# Mutational analysis of a nanobody against the acyltransferase MbtK

## The site and the starting design

A binder for this site must satisfy two chemistries at once. The surface has a greasy, partly aromatic patch that rewards nonpolar side chains, but acidic residues surround it and arginines sit among them. A loop that reaches the patch must therefore also answer the charges at its rim.

The target is MbtK, a lysine N-acyltransferase from Actinomycetes that takes part in making mycobactin siderophores. The binder is a nanobody, and both chains are numbered sequentially from the first residue shown.

Target sequence: MALTFRPLTRDDFPLLTTWLEEPRVKRWWNHETNPEAVERDFGPGTRGEEPGEDLVVLLGDRPIGLLQRSVIRDYPEEYARFSAHVDVPPGAVELDYLIGDPDLRGRGLGTRLITVNAANVASWRAVEKAGLTFLTEGDMPPDNPIDDPLHRIHRIDRPAHNSPG

Starting nanobody sequence: QVQLQESGGGSVQAGGSLRLSCVASGSISGIKFQDWYRQAPGKQRELVAGIISDGVTYYGDFVKGRFTISRDNAKNTVYLQMDSLKPEDTAVYYCAAITRKALIRYKSYWGHGTQVTVSS

Backbone model:
């Protein structure tokens, strides 16, 4: 089955609330789930008031979770925290996701990943030397939640990279 | 809403030490990160140190072990112990508190800053 993505809308908020209330999601993310909090926290993204993207993750036609994607440099404090550990290339993207379906929260779908702009070859080669690998051609590679000590760097669960060479 | 108040800045000779404090008040239960930043005249604001809610700390490269961040949860206070100070450390130091909005989205609150001056 292939994953697809579409923008989050307010019509998704009841479903999003259900996902955020799932025990394993709540344990990891611990978001407030009352309607006012969901509107406060996710509403701006649905109105284009965030530089980043909030995307519903679909498996086939079934919504299964939420992915957020941001150009790191569009968020200055995040850029500063990432820069404490790695050289952050221009256009580098952070993303993270939650899977609301308990049956799909397997290890492969729960891995956090980092995306780097493909046009900046020198920069994403530096990220690969730090132990990250492009997952696909184009725009869907992983995020970099650097949280050791600030964020964790999540590796792509793939064999050797297959792009440059 | 989070309010932050820095203290402990001042003048010191090179090689000296200062301890900065940042007291947080307001809606503090949602704070995920507490950071110290600095900005020298004509320079961009840069991360000095930070501490996440589980106690893990991080430092800017220029710190090189000279500064230590710590937190007293009972007082809602974050400290920056600055040792072996150099003239290059002269700057306004700001504390920041960061709350999570949604997954990787954050909201930042800033103090007014405290001046640190290191003379040679």
């Amino acid at each position: 089955m292939a994953l697809t993505f579409r923008p989050l809308t307010r019509d998704d908020f009841p479903l999003l609330t259900t996902w955020l209330e799932e025990p394993r999601v709540k344990r990891w993310w611990n978001h407030e789930t009352n309607p006012e909090a969901v509107e406060r926290d996710f509403g701006p993204g649905t109105r284009g008031e965030e530089p980043g993207e909030d995307l519903v993750v679909l498996l086939g036609d079934r919504p299964i979770g939420l992915l957020q994607r941001s150009v790191i440099r569009d968020y200055p404090e995040e850029y500063a925290r990432f820069s404490a550990h790695v050289d952050v290339p221009p256009g580098a993207v952070e993303l993270d996701y939650l899977i609301g379906d308990p049956d799909l929260r397997g290890r492969g779908l729960g891995t956090r990943l980092i995306t780097v702009n493909a046009a900046n070859v020198a920069s994403w080669r530096a990220v690969e030397k730090a132990g990250l690998t492009f997952l696909t051609e184009g725009d869907m590679p992983p995020d970099n939640p650097i949280d050791d000590p600030l964020h964790r760097i999540h590796r792509i669960d793939r064999p050797a990279h297959n792009s440059p060479g | 809403q989070v309010q932050l108040q820095e203290s402990g800045g001042g003048s010191v000779q090179a090689g000296g030490s200062l301890r900065l404090s940042c007291v947080a008040s307001g809606s503090i239960s949602g704070i995920k990160f507490q950071d110290w930043y600095r900005q020298a005249p004509g320079k961009q604001r840069e991360l000095v140190a930070g501490i996440i809610s589980d106690g893990v700390t991080y430092y800017g490269d220029f710190v090189k072990g000279r500064f230590t961040i710590s937190r007293d949860n009972a007082k809602n206070t974050v400290y920056l112990q600055m040792d072996s100070l150099k003239p290059e450390d002269t700057a306004v130091y700001y504390c920041a508190a960061i709350t999570r909005k949604a997954l990787i989205r954050y909201k930042s609150y800033w103090g007014h800053g405290t001046q640190v001056t290191v003379s040679s």

Structures and binding changes alike are computed predictions, and none has been confirmed by measurement.

In the starting model, the third binding loop (CDR3) does most of the work. Binder L103 packs against target W29, F42, Q68, Y97 and L98, and I104 lies beside Q68, E94 and L95. Binder R105 forms salt bridges with target E50 and D54 and hydrogen bonds with S70, Y75 and the backbone of E53 and R69. Binder K101 also pairs with E50. Toward the edge, binder D35 in CDR1 forms a salt bridge with target R81, which F33 and Y58 also touch, while S108 and W110 meet target E77. This design is the first template, and each variant is compared with the template current at that point.

## I104L and R105N

The paired mutations I to L at position 104 and R to N at position 105 are predicted to weaken binding greatly. In the template, I104 packs on target Q68, E94 and L95 and makes a backbone hydrogen bond to Q68, while R105 pairs with the acidic E50 and D54. The variant has no reliably predicted placement, so its new contacts cannot be read. Asparagine has no positive charge to offer the two acids, a likely contributor, though the pair does not separate the two mutations. The template stays as it was.

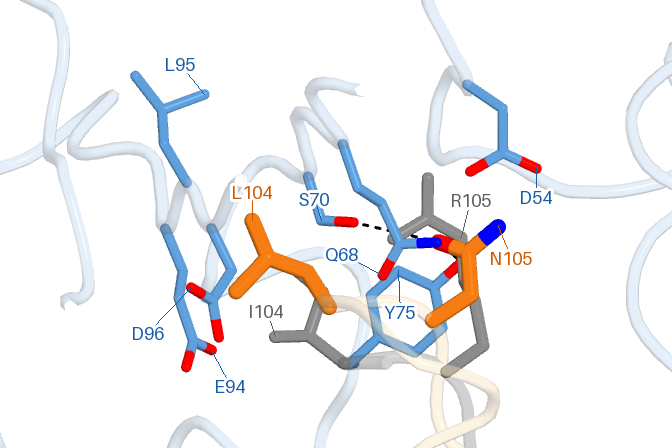
Close-up of I104L and R105N, with the old side chains in gray, the new ones in orange and target residues, including D54, Q68, E94 and L95, in blue. These views use one predicted model apiece and draw its polar contacts as dashes; some don't hold up in repeat predictions, and the text doesn't count them.

## V56I and R105M

Applied to this binder, V to I at position 56 with R to M at position 105 is predicted to be strongly detrimental to binding the target. V56, in CDR2, makes only a marginal contact with target P149, whereas R105 holds its full network around E50 and D54. No dependable pose emerges for the variant. Methionine is long but uncharged, so the loss of charge pairing probably matters, although V56I is not tested separately. The template is retained.

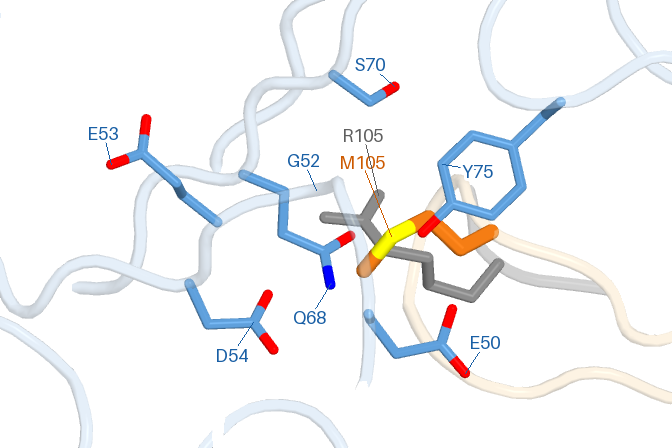
Close-up of R105M, with target residues E50, E53, D54, Q68, S70 and Y75.

## R105S

R to S at position 105 in the binder is expected to lower affinity for the target by a large margin. Here the mutation stands alone, so the predicted loss belongs to this position. The template arginine joins target E50 and D54 through charge and S70 and Y75 through hydrogen bonds. Serine is short and neutral and cannot replace the salt bridges, which is the likely reason the model loses a trustworthy arrangement. The arginine remains in the template.

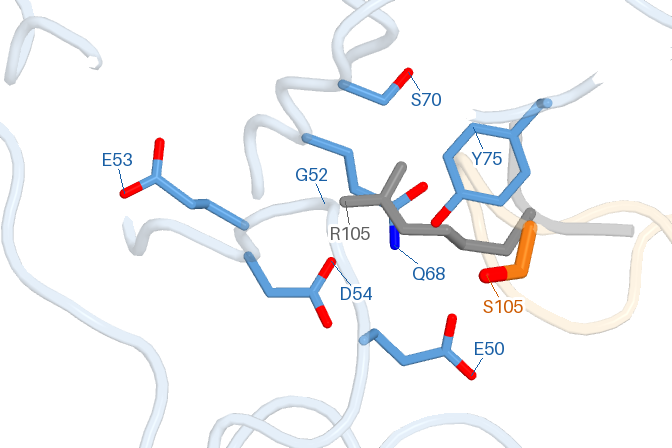
Close-up of R105S, with target residues E50, E53, D54, Q68, S70 and Y75.

## Y58L and S108E

Engagement of the target by the variant carrying Y to L at position 58 and S to E at position 108 is predicted to wane sharply. In the template, Y58 packs on target R81, and S108 packs on and hydrogen-bonds to target E77. The variant's interface is not resolved with confidence. Glutamate brings a negative charge toward the like-charged E77, so repulsion is a plausible cause, but the loss of the tyrosine ring may also contribute. The template does not change.

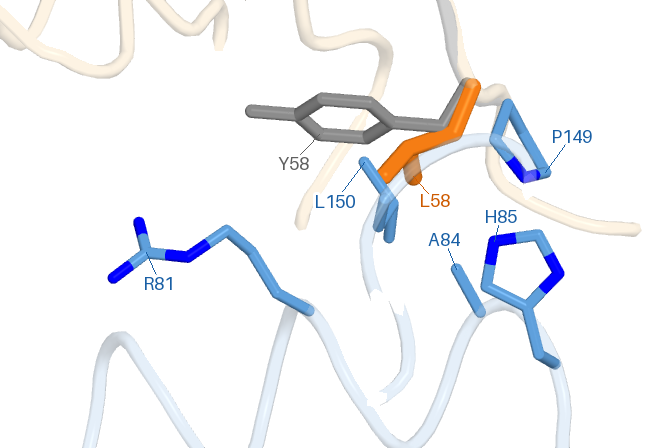
Close-up of Y58L, with the variant laid onto the earlier design's pose and target residues R81, A84, H85, P149 and L150 shown.

## Y58H and I104M

In the presence of Y to H at position 58 and I to M at position 104, binding to the target appears greatly diminished in the prediction. Y58 packs on target R81 in the template, and I104 covers Q68, E94 and L95. The model gives no firm placement for either replacement. Methionine is still nonpolar, so lost hydrophobicity alone does not account for the result, and the contacts do not show which mutation is responsible. The variant is set aside.

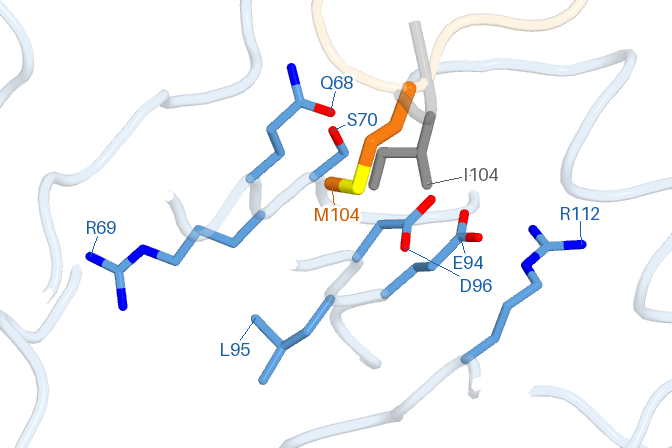
Close-up of I104M, with target residues Q68, R69, E94, L95 and D96.

## G30S, K101R and A102T

The combination of G to S at position 30, K to R at position 101 and A to T at position 102 is predicted to improve binding greatly. Position 30 has no steady target contact before or after. R101 keeps the salt bridge with target E50 and adds packing on D41, a hydrogen bond to the D41 backbone and a backbone hydrogen bond to H31. T102 still packs on D41 and F42 and gains a hydrogen bond to Q68. Elsewhere, Y58 now reaches A84 and L103 makes a backbone hydrogen bond to Q68, while Y37 loses its packing on A80. The added polar contacts plausibly help, but the gain belongs to the set. All three mutations enter the template.

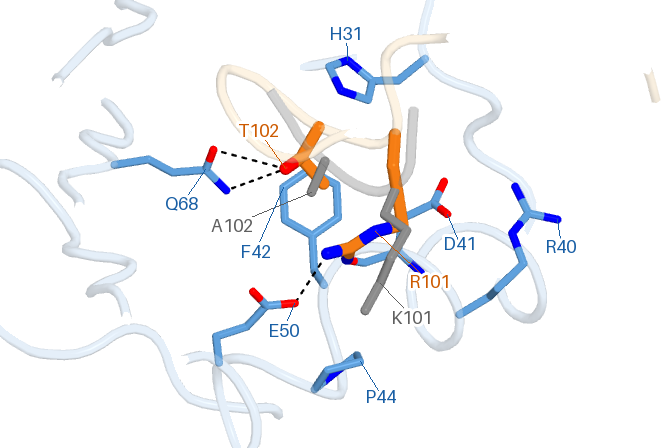
Close-up of K101R and A102T, with target residues H31, D41, F42, E50 and Q68.

## T57S and R101I

Applied to this binder, T to S at position 57 with R to I at position 101 is predicted to be strongly detrimental to binding the target. T57 only grazes target H85, and serine loses even that. R101 gives up its salt bridge with E50 and its hydrogen bonds to H31 and D41, and isoleucine keeps only packing on D41. The whole pose also shifts. An uncharged side chain cannot pair with E50, which likely contributes. The template keeps T57 and R101.

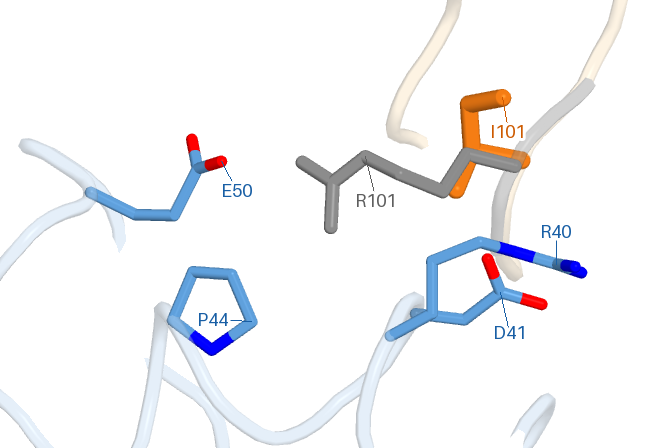
Close-up of R101I, with target residues R40, D41, P44 and E50.

## R101Y and Y106S

R to Y at position 101 and Y to S at position 106 in the binder are together expected to lower affinity for the target substantially. The template's R101 bridges to target E50 and holds D41, while Y106 packs on E78. The variant yields no pose clear enough to interpret. Tyrosine at position 101 is polar and aromatic but lacks the charge that pairs with E50, a probable part of the loss; the removal of the ring at position 106 cannot be excluded. The mutations are not carried forward.

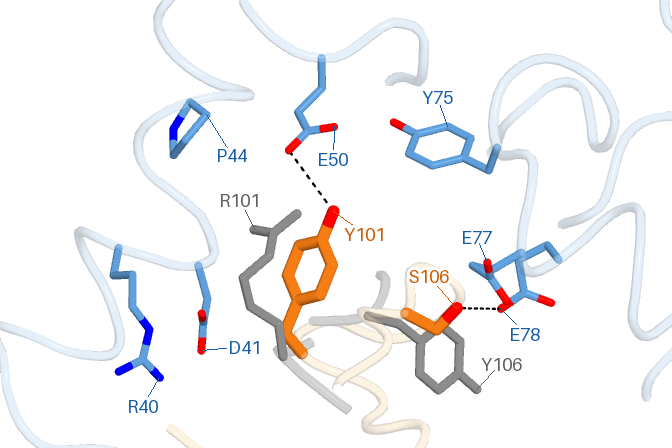
Close-up of R101Y and Y106S, with target residues D41, E50, E77 and E78.

## T102Y

Engagement of the target by the variant with T to Y at position 102 is predicted to wane markedly. This single mutation isolates the position. T102 packs on target D41 and F42 and hydrogen-bonds to Q68, but no reliable contacts are available for the replacement. Tyrosine is much bulkier than threonine, so crowding is a reasonable inference, though the model does not show it directly. Threonine stays in the template.

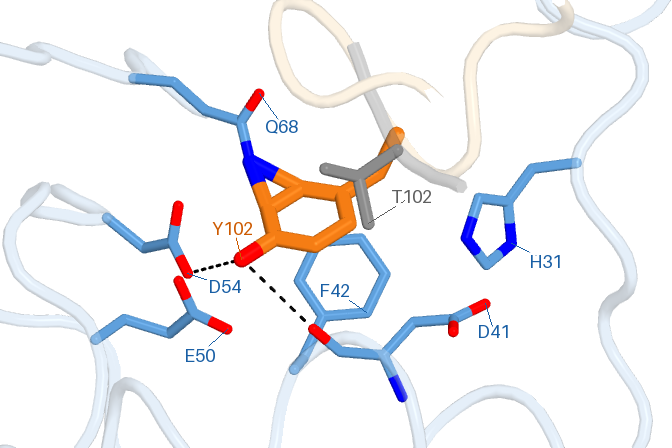
Close-up of T102Y, with target residues D41, F42, E50 and Q68.

## Y58D, T102D and R105M

In the presence of Y to D at position 58, T to D at position 102 and R to M at position 105, binding to the target appears greatly diminished in the prediction. In the template, Y58 packs on target R81, A84 and H85, T102 touches D41, F42 and Q68, and R105 pairs with E50 and D54. The variant's arrangement is too uncertain to trace. Removing the positive charge at position 105 is again a likely contributor, but the combination does not apportion the loss. The template is unchanged.

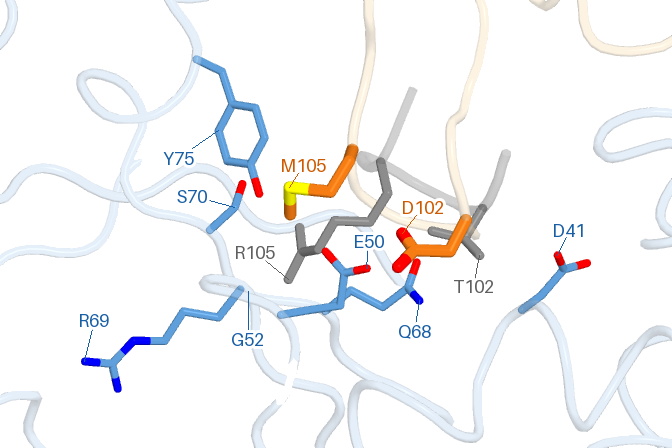
Close-up of T102D and R105M, with target residues D41, E50, Q68, S70 and Y75.

## L103V

The mutation L to V at position 103 is predicted to weaken binding greatly. Acting alone, it tests the residue that packs on target W29, Q68, D96, Y97 and L98 and makes a backbone hydrogen bond to Q68. Valine is equally nonpolar but smaller, so it probably fills this patch less completely. The prediction no longer supports a definite binding pose, and leucine is kept.

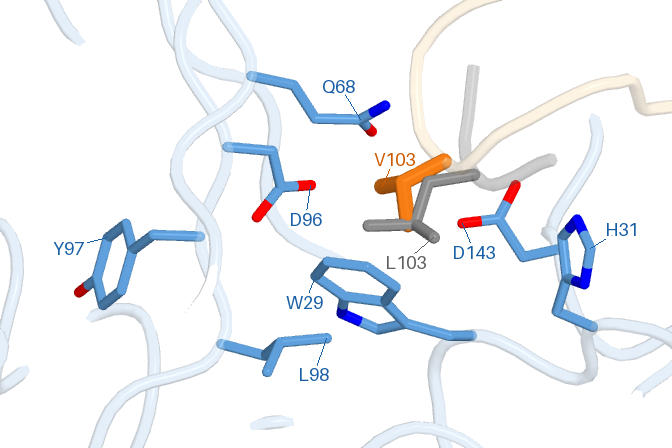
Close-up of L103V, with target residues W29, Q68, D96, Y97 and L98.

## F33Y and K107Y

Applied to this binder, F to Y at position 33 with K to Y at position 107 is predicted to be beneficial for binding the target, by a clear margin. Position 33 packs on target R81 before and after. At position 107, lysine has no steady contact, whereas tyrosine hydrogen-bonds to D41 and to the backbone of R40. These new polar contacts may explain the improvement, although the mutations are not tested apart. Both join the template.

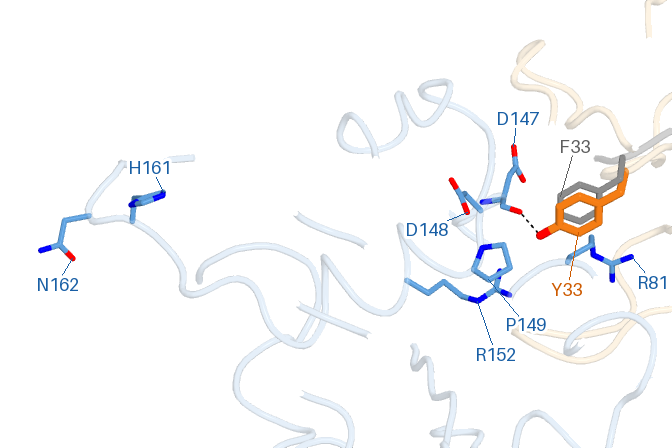
Close-up of F33Y, with target residues R81, D147, D148 and P149.

## D35Y, T102H and I104R

D to Y at position 35, T to H at position 102 and I to R at position 104 in the binder are together expected to lower affinity for the target by a large margin. D35 forms a salt bridge with target R81, T102 hydrogen-bonds to Q68, and I104 packs along Q68, R69, E94, L95 and D96. None of the replacements has a confidently modelled position. Tyrosine removes the negative charge that pairs with R81, one plausible cause among several. The template stands.

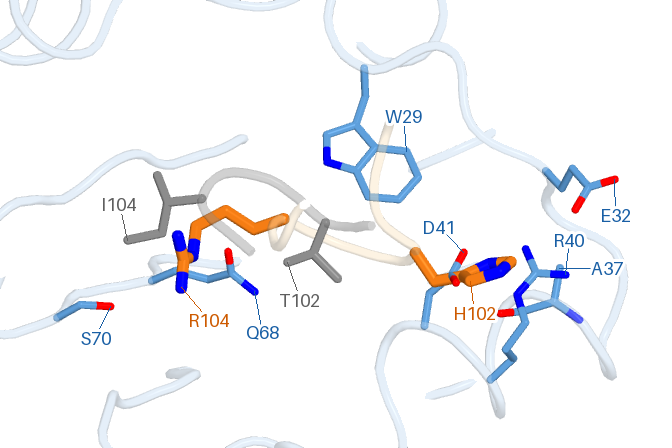
Close-up of T102H and I104R, with the variant laid onto the earlier design's pose and target residues W29, D41 and Q68 among those shown.

## Y58Q and R101T

Engagement of the target by the variant with Y to Q at position 58 and R to T at position 101 is predicted to wane severely. The template's Y58 packs on target R81, A84 and H85, and R101 pairs with E50 while hydrogen-bonding to the D41 backbone. The new interface cannot be assigned reliably. Threonine is neutral and shorter than arginine, so losing the E50 salt bridge likely contributes, alongside any effect of losing the ring at position 58. Neither mutation is adopted.

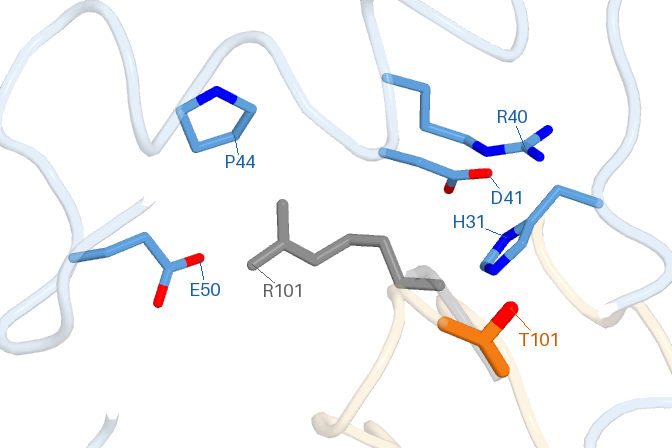
Close-up of R101T, with target residues H31, D41, P44 and E50.

## Y33H, D54N and S108P

In the presence of Y to H at position 33, D to N at position 54 and S to P at position 108, binding to the target appears strongly diminished in the prediction. The pose moves: H33 packs on target P141 instead of R81, N54 contacts P145 and hydrogen-bonds to its backbone, and P108 packs on E77. Binder K32 gains a salt bridge with target E32, but D35 loses its partner R81 and comes near the like-charged E77. That exchange of attraction for repulsion may explain part of the loss. The template is retained.

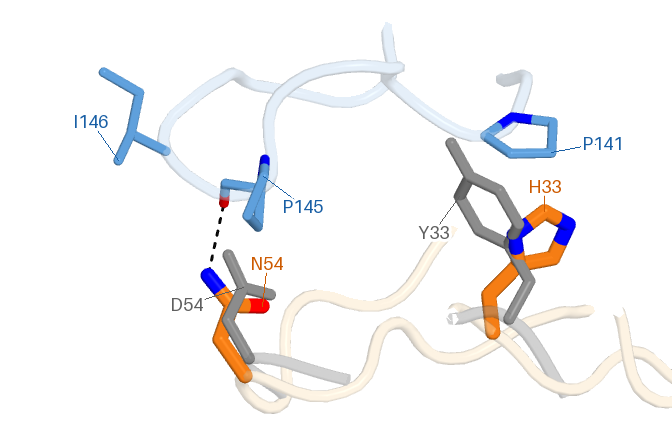
Close-up of Y33H and D54N, with the old binder laid onto the new pose and target residues P141, P145 and I146 shown.

## I52Q

The mutation I to Q at position 52 is predicted to improve binding, by a clear but not large margin. Isoleucine has no steady target contact, and glutamine only brushes target H85. So slight a contact does not explain the gain, and its cause remains open. The mutation enters the template.

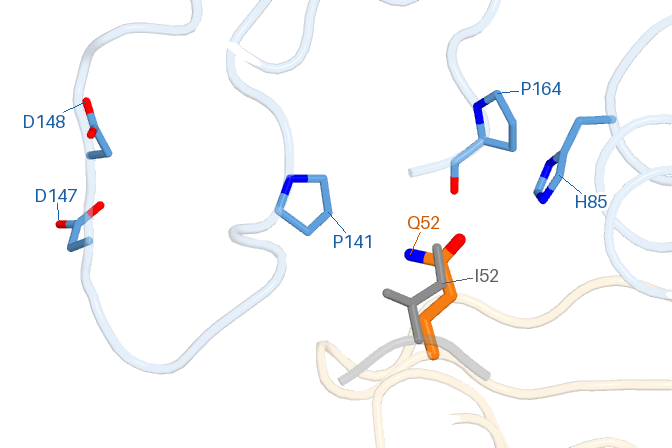
Close-up of I52Q, with target residues H85, P141, D147, D148 and P164.

## The final design

The last template is the best design overall, with a large predicted improvement over the start and a confidently modelled interface. It combines G30S, F33Y, I52Q, K101R, A102T and K107Y.

Final nanobody sequence: QVQLQESGGGSVQAGGSLRLSCVASGSISSIKYQDWYRQAPGKQRELVAGIQSDGVTYYGDFVKGRFTISRDNAKNTVYLQMDSLKPEDTAVYYCAAITRRTLIRYYSYWGHGTQVTVSS

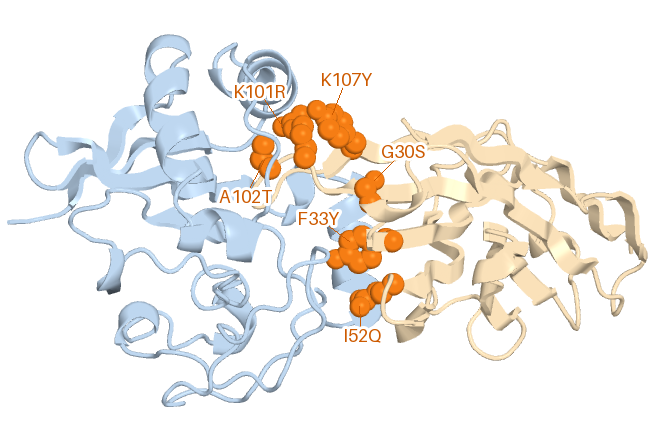
The whole final complex, with the target in pale blue, the binder in pale orange and the side chains that differ from the start as orange spheres.

## What this target wants from a binder

The predictions favor a CDR3 that places nonpolar side chains on the central patch and positive charge at its acidic rim. Binder position 105 is the clearest case: arginine meets target E50 and D54, and every neutral replacement tried there coincides with a large predicted loss, serine doing so alone. Arginine is also favored at position 101, near E50 and D41; isoleucine, tyrosine and threonine all accompany losses, though always with a second mutation.

Position 103 favors leucine against target W29, Y97 and L98, since even the modest trim to valine is predicted to be costly. Position 104 holds isoleucine in every favored design, but its replacements were never tested alone, so how strict that need is remains uncertain. Position 102 favors a small polar residue: threonine arrives with a gain, tyrosine alone is predicted to be harmful, and aspartate and histidine appear only in losing combinations. Tyrosine at position 107 is promising for its contacts with target R40 and D41, but its share of the credit is unresolved.

At the edge, the predictions favor keeping aspartate at position 35 opposite target R81 and an aromatic residue at position 33. They also support tyrosine at position 58, where leucine, histidine, aspartate and glutamine all fall in losing combinations. Near target E77, added negative charge is best avoided, and serine at position 108 is the safer choice. Glutamine at position 52 is favored on outcome alone, a reminder that visible contacts do not account for every predicted gain.